# Designing a minibinder against a Sphingomonas GTA-gp10 family protein

This site poses a problem of mixed chemistry. Its helices and loops present hydrophobic side chains, which favor burial, beside glutamines, glutamates and backbone groups, which need hydrogen bonds if a binder displaces their water.

The target is a GTA-gp10 family protein from an unclassified Sphingomonas, possibly a single domain of it: MATANGEVSFEVDGTRHTLRYGINELCRLEDRLDIDVTAIAQKMAAGLNMRTLRTIFACGLGGDVGDEAAGTIINGVGLQIAGELVGEAMQAAFPSAEGKAQKPVKKPAGTGSTS

The starting design is a helical minibinder of 94 residues: SEDEEEEEREELQAILGLFKLSFRLFFLILDDLDDEEGRRRARRLARRMKRIIRRRLSEEVREEFAQFIKLDDAVESGADASELRRLARELINN

Backbone model:
Amino acid sequence: MATANGEVSFEVDGTRHTLRYGINELCRLEDRLDIDVTAIAQKMAAGLNMRTLRTIFACGLGGDVGDEAAGTIINGVGLQIAGELVGEAMQAAFPSAEGKAQKPVKKPAGTGSTS
Amino acid sequence: SEDEEEEEREELQAILGLFKLSFRLFFLILDDLDDEEGRRRARRLARRMKRIIRRRLSEEVREEFAQFIKLDDAVESGADASELRRLARELINN
């Protein structure tokens, strides 16, 4: 379950799928739900709204995947995994400053200054 | 303003983290509560979620998480599985 450029891949019944929330996918999501992404995230976190999850999942699958097809895929992968995949892909779309979660280890400035 | 945009971004990240943790907690409640290790994991997760809600969300947004706080408190107090499933089901309808 490796994330590359905000993509998360998984398989259902031998078919590979990819979730991705780039600008185009986020714009479609905002259009479909007629609210901005911050409000969508609040609804997601405040409750396990299945209708909203299905629409978010559909937009992340890309293309013309409709809500019904997304629901079938969610049933196939399992609700827990679907929610975690969405969370992972959405967090990857909004990285923190500098785009990394890991802090570099500070090097001691110890031995001998060299220019 | 820059400060408002940064706060909104940080709040968005916290909300997405809570979303991810909520699915994890929900399925610990379904699967692992008869096991002492599972209960310990659920309690740690509930404490982590409550910390995020209290420290990283604005008061306005925090109010929307009142039902999550109720579930998290029940997990930490050792409520049985049927009570936790009832509380979790209430969250699904929101």

All structures and outcomes here are computed predictions, and none has been measured in a laboratory.

Initially, the binder's first helix makes most of the contact, laying Leu12, Ile15, Leu16, Phe19, Phe23, Phe26 and Phe27 against the target. Helices 3 and 4 meet the stretch from target Ala45 to Leu48. Each binder mutant is made from, and compared with, the best design so far, called the reference.

1. L16V+F23Q is predicted to impair binding. In the reference, binder Leu16 lies against target Met90 and Gln91, while binder Phe23 sits among target Leu48, Leu53, Leu79 and Gly83. The mutant cannot be placed reliably on the target. Shortening one hydrophobic side chain and making another polar probably sacrifices burial, though the two effects cannot be separated.

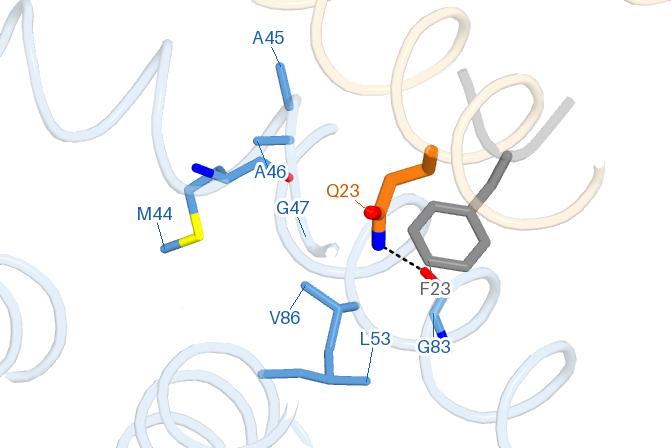
F23Q, with the old side chain in gray, the new one in orange, and target residues including Met44, Leu53 and Gly83 in blue. Dashes in these pictures mark polar contacts in a single prediction; a bond that most other predictions lack is treated as absent in the text.

2. With L16F, predicted affinity increases. Where leucine touches target Met90 and Gln91, phenylalanine touches Ala41, Met90 and Phe94. The larger ring probably fills this hydrophobic patch more completely and gives the target's phenylalanine an aromatic partner. This mutant becomes the reference.

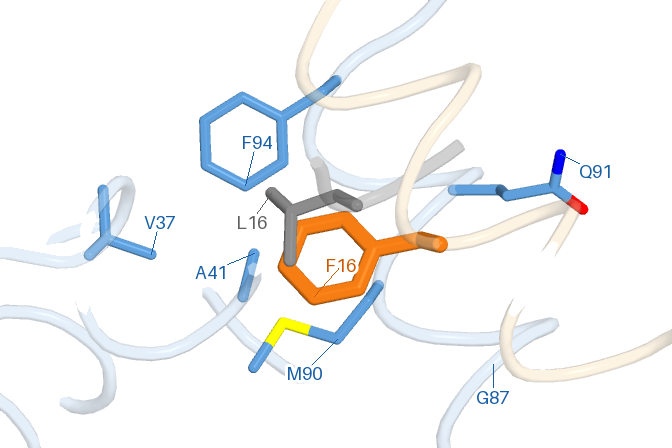
L16F among target Val37, Ala41, Met90, Gln91 and Phe94.

3. F27L sharply decreases predicted affinity. The original ring rests on target Leu79 and Gln80, and with leucine no dependable binding arrangement emerges. A branched side chain may fit this spot poorly, but the contacts do not establish the cause.

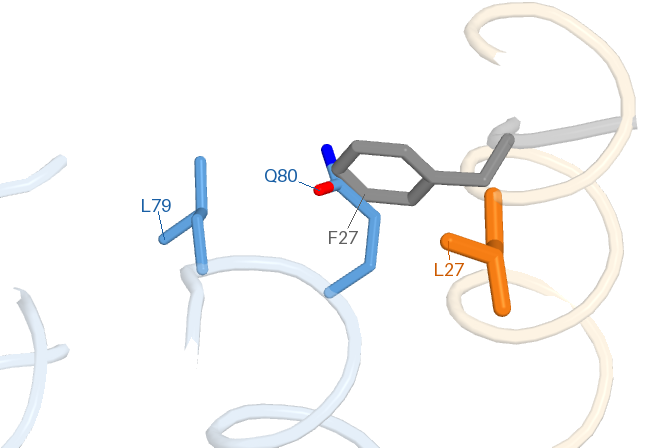
F27L beside target Leu79 and Gln80.

4. Q13H+F27G+I92M is predicted to improve binding greatly. Binder His13 keeps glutamine's backbone hydrogen bond to target Gln91, adding hydrogen bonds to that residue and to the backbone of target Phe94 and Ser96. Binder Met92, on helix 4, settles against target Leu48, which isoleucine only grazes. Elsewhere, binder Glu10 gains contact with target Ser96 and Ala97. Binder Gly27 gives up nearly all of the ring's packing, so that ring is dispensable in this combination. Better hydrogen bonding may contribute, but no mutation can be credited alone. All three are carried forward.

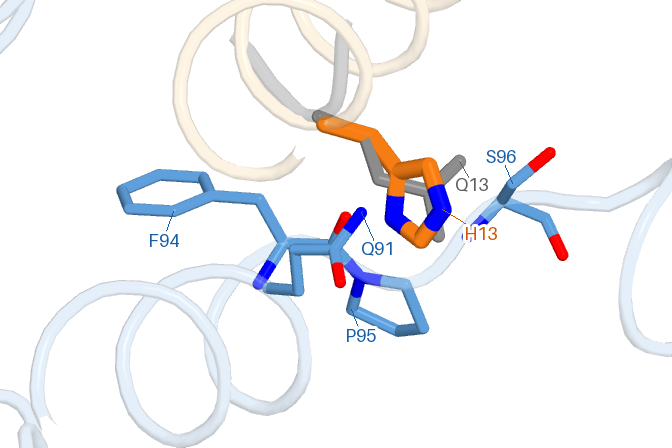
Q13H with target Gln91, Phe94, Pro95 and Ser96.

5. R54E leaves predicted affinity about the same. Neither side chain at this helix 2 position makes lasting contact with the target, which probably explains why reversing the charge matters so little. The reference keeps Arg54.

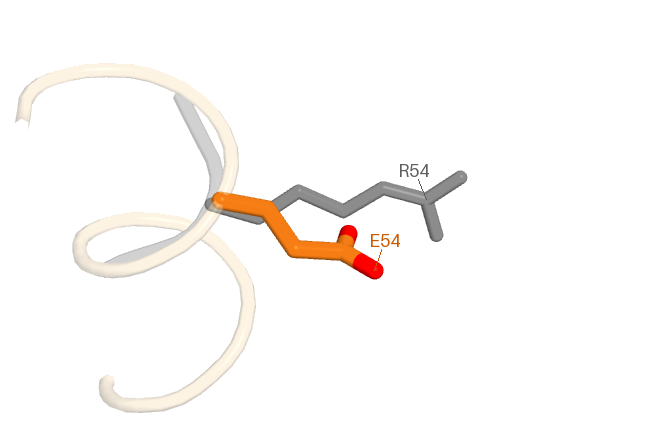
R54E, with no target residue near enough to be drawn.

6. R9M+F16R+E64K is predicted to impair binding severely. In the reference, binder Arg9 lies on target Phe94, binder Phe16 nestles among target Ala41, Met44, Met90, Gln91 and Phe94, and binder Glu64 hardly reaches the target. The mutant has no reliable placement. Putting a charge into the hydrophobic surroundings of position 16 is a plausible cause, although it is not tested alone.

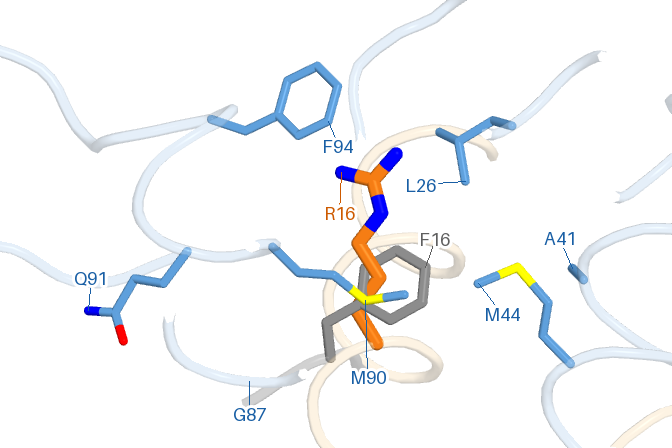
F16R amid target Ala41, Met44, Met90, Gln91 and Phe94.

7. For H13Q+I15L+F19I, predicted affinity decreases. Binder Gln13 still hydrogen-bonds to target Gln91 and Phe94 but loses histidine's contacts with Pro95 and Ser96. Binder Leu15 keeps target Ala41 and adds Gln42. Binder Ile19 keeps target Met44 while trading Leu48, Leu53, Gly83 and Val86 for Ala45 and Gly87. A looser hold on the target loop may matter, but so may the rearranged packing.

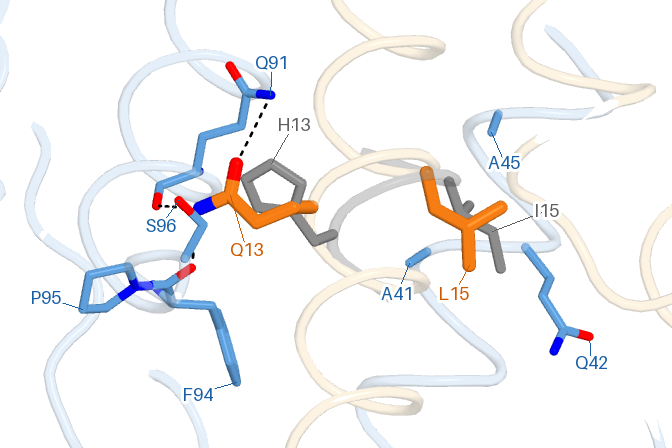
H13Q+I15L with target Ala41, Gln42, Gln91, Phe94 and Ser96.

8. E10N+R24Y+F26Q has little net effect on predicted affinity. Binder Asn10 preserves the hydrogen bond to the backbone of target Ala97 but loses the one to Ser96. Binder Tyr24 touches target Glu84 without arginine's salt bridge, and binder Gln26 abandons target Leu48. The lost interactions seem nonessential, unless opposing effects cancel. The reference stands.

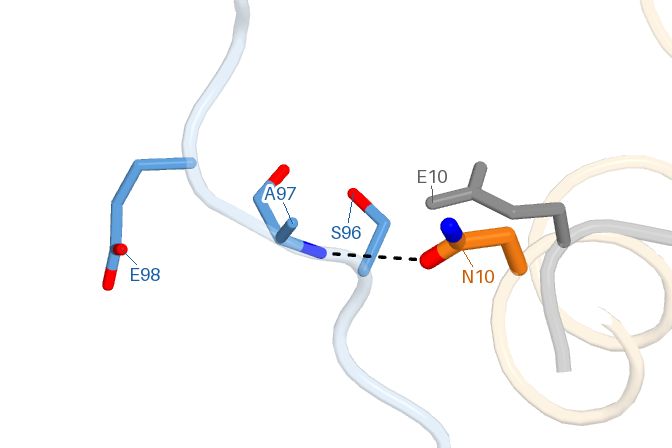
E10N near target Ser96, Ala97 and Glu98.

9. L12F+F23I brings a large decrease in predicted affinity. Binder Phe12 keeps leucine's contact with target Phe94 and also reaches Val37, Thr38 and Ala41. Binder Ile23 retains target Gln80 and Gly83 but loses Leu48 and Leu79. The shorter, branched side chain may underfill that hydrophobic patch, or the new ring at position 12 may crowd the interface.

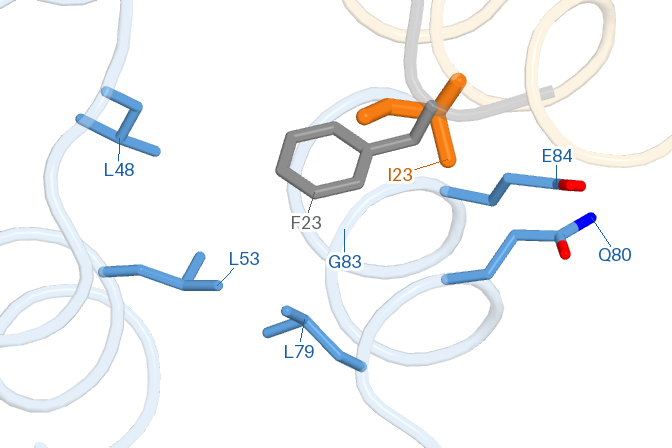
F23I among target Leu48, Leu53, Leu79, Gln80 and Gly83.

10. G17E is predicted to impair binding. Glycine only brushes target Gln91, whereas glutamate presses against it, and binder His13 loses its backbone hydrogen bond to that residue. Having no side chain, glycine probably leaves the room this bond needs.

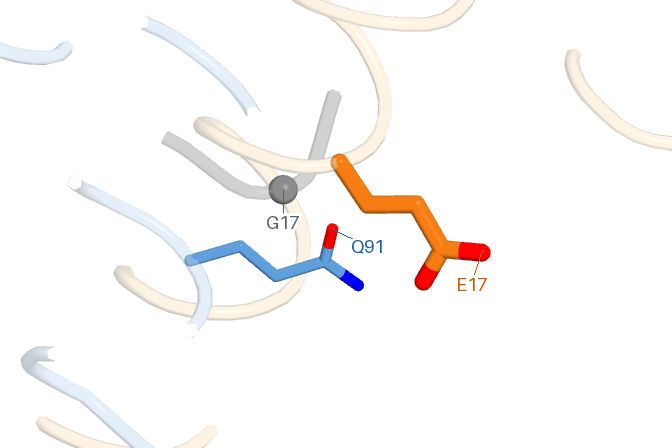
G17E next to target Gln91.

11. F19I+E64K increases predicted affinity. Binder Ile19 keeps only target Met44 from the ring's broad set of partners. On helix 3, binder Lys64 rests against target Gln42, which glutamate merely skims. These contacts do not readily explain the gain. Both mutations appear in earlier mutants with lower predicted affinity, a reminder that a group's outcome is no verdict on each member. The pair enters the reference.

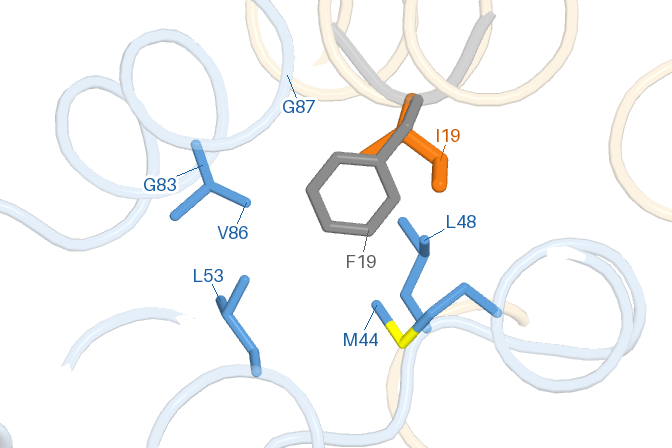
F19I with target Met44, Leu48, Leu53, Gly83 and Val86.

12. After F68K, predicted affinity is essentially unchanged. The helix 3 ring covers target Ala45 and Leu48, whereas lysine hydrogen-bonds to the backbone of target Met44 and Ala45. Carbonyls near a helix end are often free to accept such bonds, which may offset the lost packing. The reference retains Phe68.

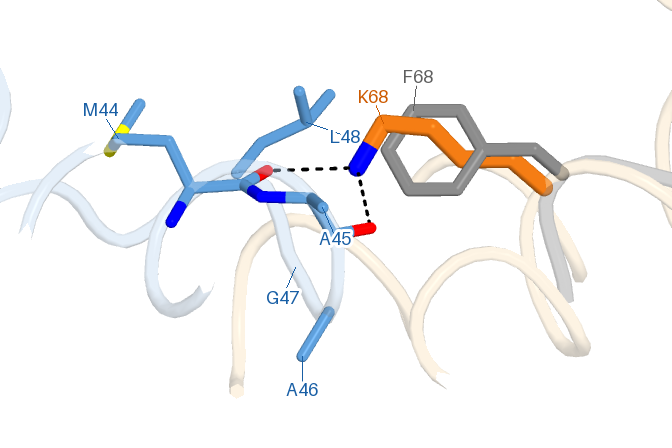
F68K along the target segment from Met44 to Leu48.

13. I15F decreases predicted affinity. Isoleucine touches only target Ala41, while the ring also reaches Met44 and Ala45. The added contact does not account for the decline. Perhaps a rigid, bulky group sits awkwardly against this target helix.

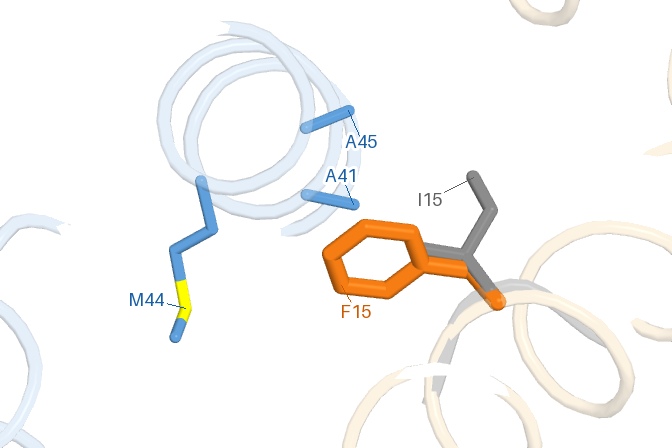
I15F facing target Ala41, Met44 and Ala45.

14. G17Q+V61Y is predicted to impair binding. Binder Gln17 and Tyr61 turn glancing contacts into closer packing, against target Gln91 and Gln42 respectively. As with G17E, binder His13 loses its backbone hydrogen bond to target Gln91. The recurrence with a neutral side chain suggests a problem of size at position 17, though the tyrosine on helix 3 may also contribute.

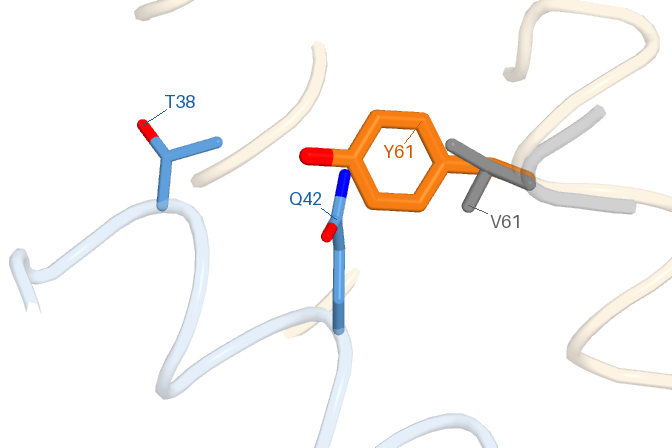
V61Y near target Thr38 and Gln42.

15. With I15M, predicted affinity holds roughly steady. Methionine touches target Ala41 just as isoleucine does, while nearby contacts shift, with binder Phe23 losing target Leu53 and Leu79. A flexible chain may adapt to position 15 more easily than a ring. The mutation is not kept.

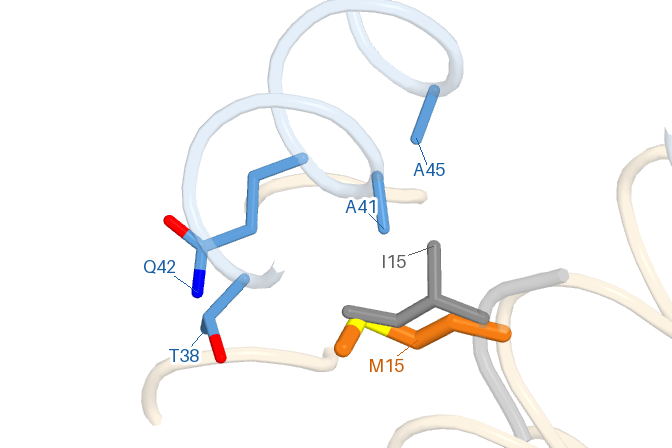
I15M beside target Thr38, Ala41, Gln42 and Ala45.

16. F23P is predicted to impair binding drastically. The reference ring contacts target Leu48, Leu53, Leu79, Gln80, Gly83 and Glu84, but the mutant yields no trustworthy complex. Proline removes the ring and lacks the backbone amide hydrogen that a helix uses, so it probably disturbs both the packing and helix 1 itself.

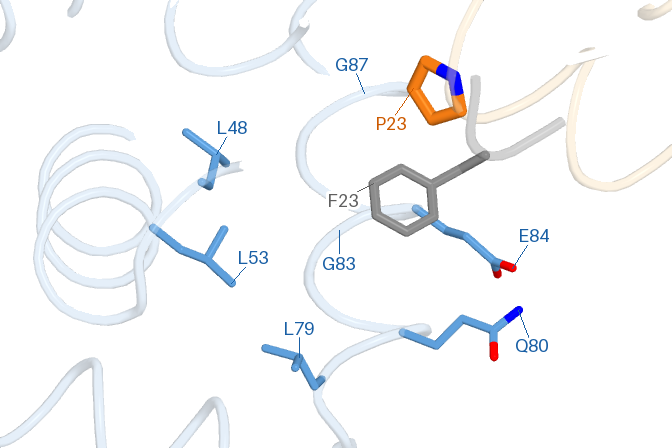
F23P amid target Leu48, Leu53, Leu79, Gln80, Gly83 and Glu84.

The best design overall is mutant 11, which carries Q13H+L16F+F19I+F27G+E64K+I92M relative to the start. Its predicted affinity is far higher than the starting design's, and its interface is modelled with confidence.

Final sequence: SEDEEEEEREELHAIFGLIKLSFRLFGLILDDLDDEEGRRRARRLARRMKRIIRRRLSEEVREKFAQFIKLDDAVESGADASELRRLARELMNN

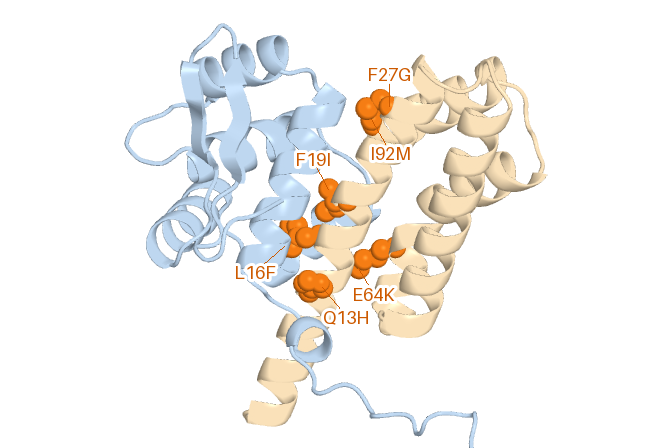
The whole final complex, with the target in pale blue, the binder in pale orange and side chains that differ from the start as orange spheres.

The predictions favor a binder whose first helix presents phenylalanine at positions 16 and 23, the former against target Ala41, Met90 and Phe94, the latter against target Leu48, Leu53 and Leu79. The evidence is cleaner for position 16, since position 23 changes only in combinations or to proline. Alongside these rings, the favored design uses binder His13 and Glu10 to hydrogen-bond with target Gln91 and the loop that follows, with binder Gly17 apparently leaving room. A moderately sized hydrophobic residue, isoleucine or methionine, suits position 15. Binder Ile19, Gly27, Lys64 and Met92 are supported only within their combinations, while positions 54 and 68 tolerate the substitutions tried.

The predictions argue against glutamate and probably other long side chains at binder position 17, phenylalanine at 15, leucine at 27 and proline at 23. More tentatively, they also disfavor small, polar or charged replacements for the rings at 16 and 23.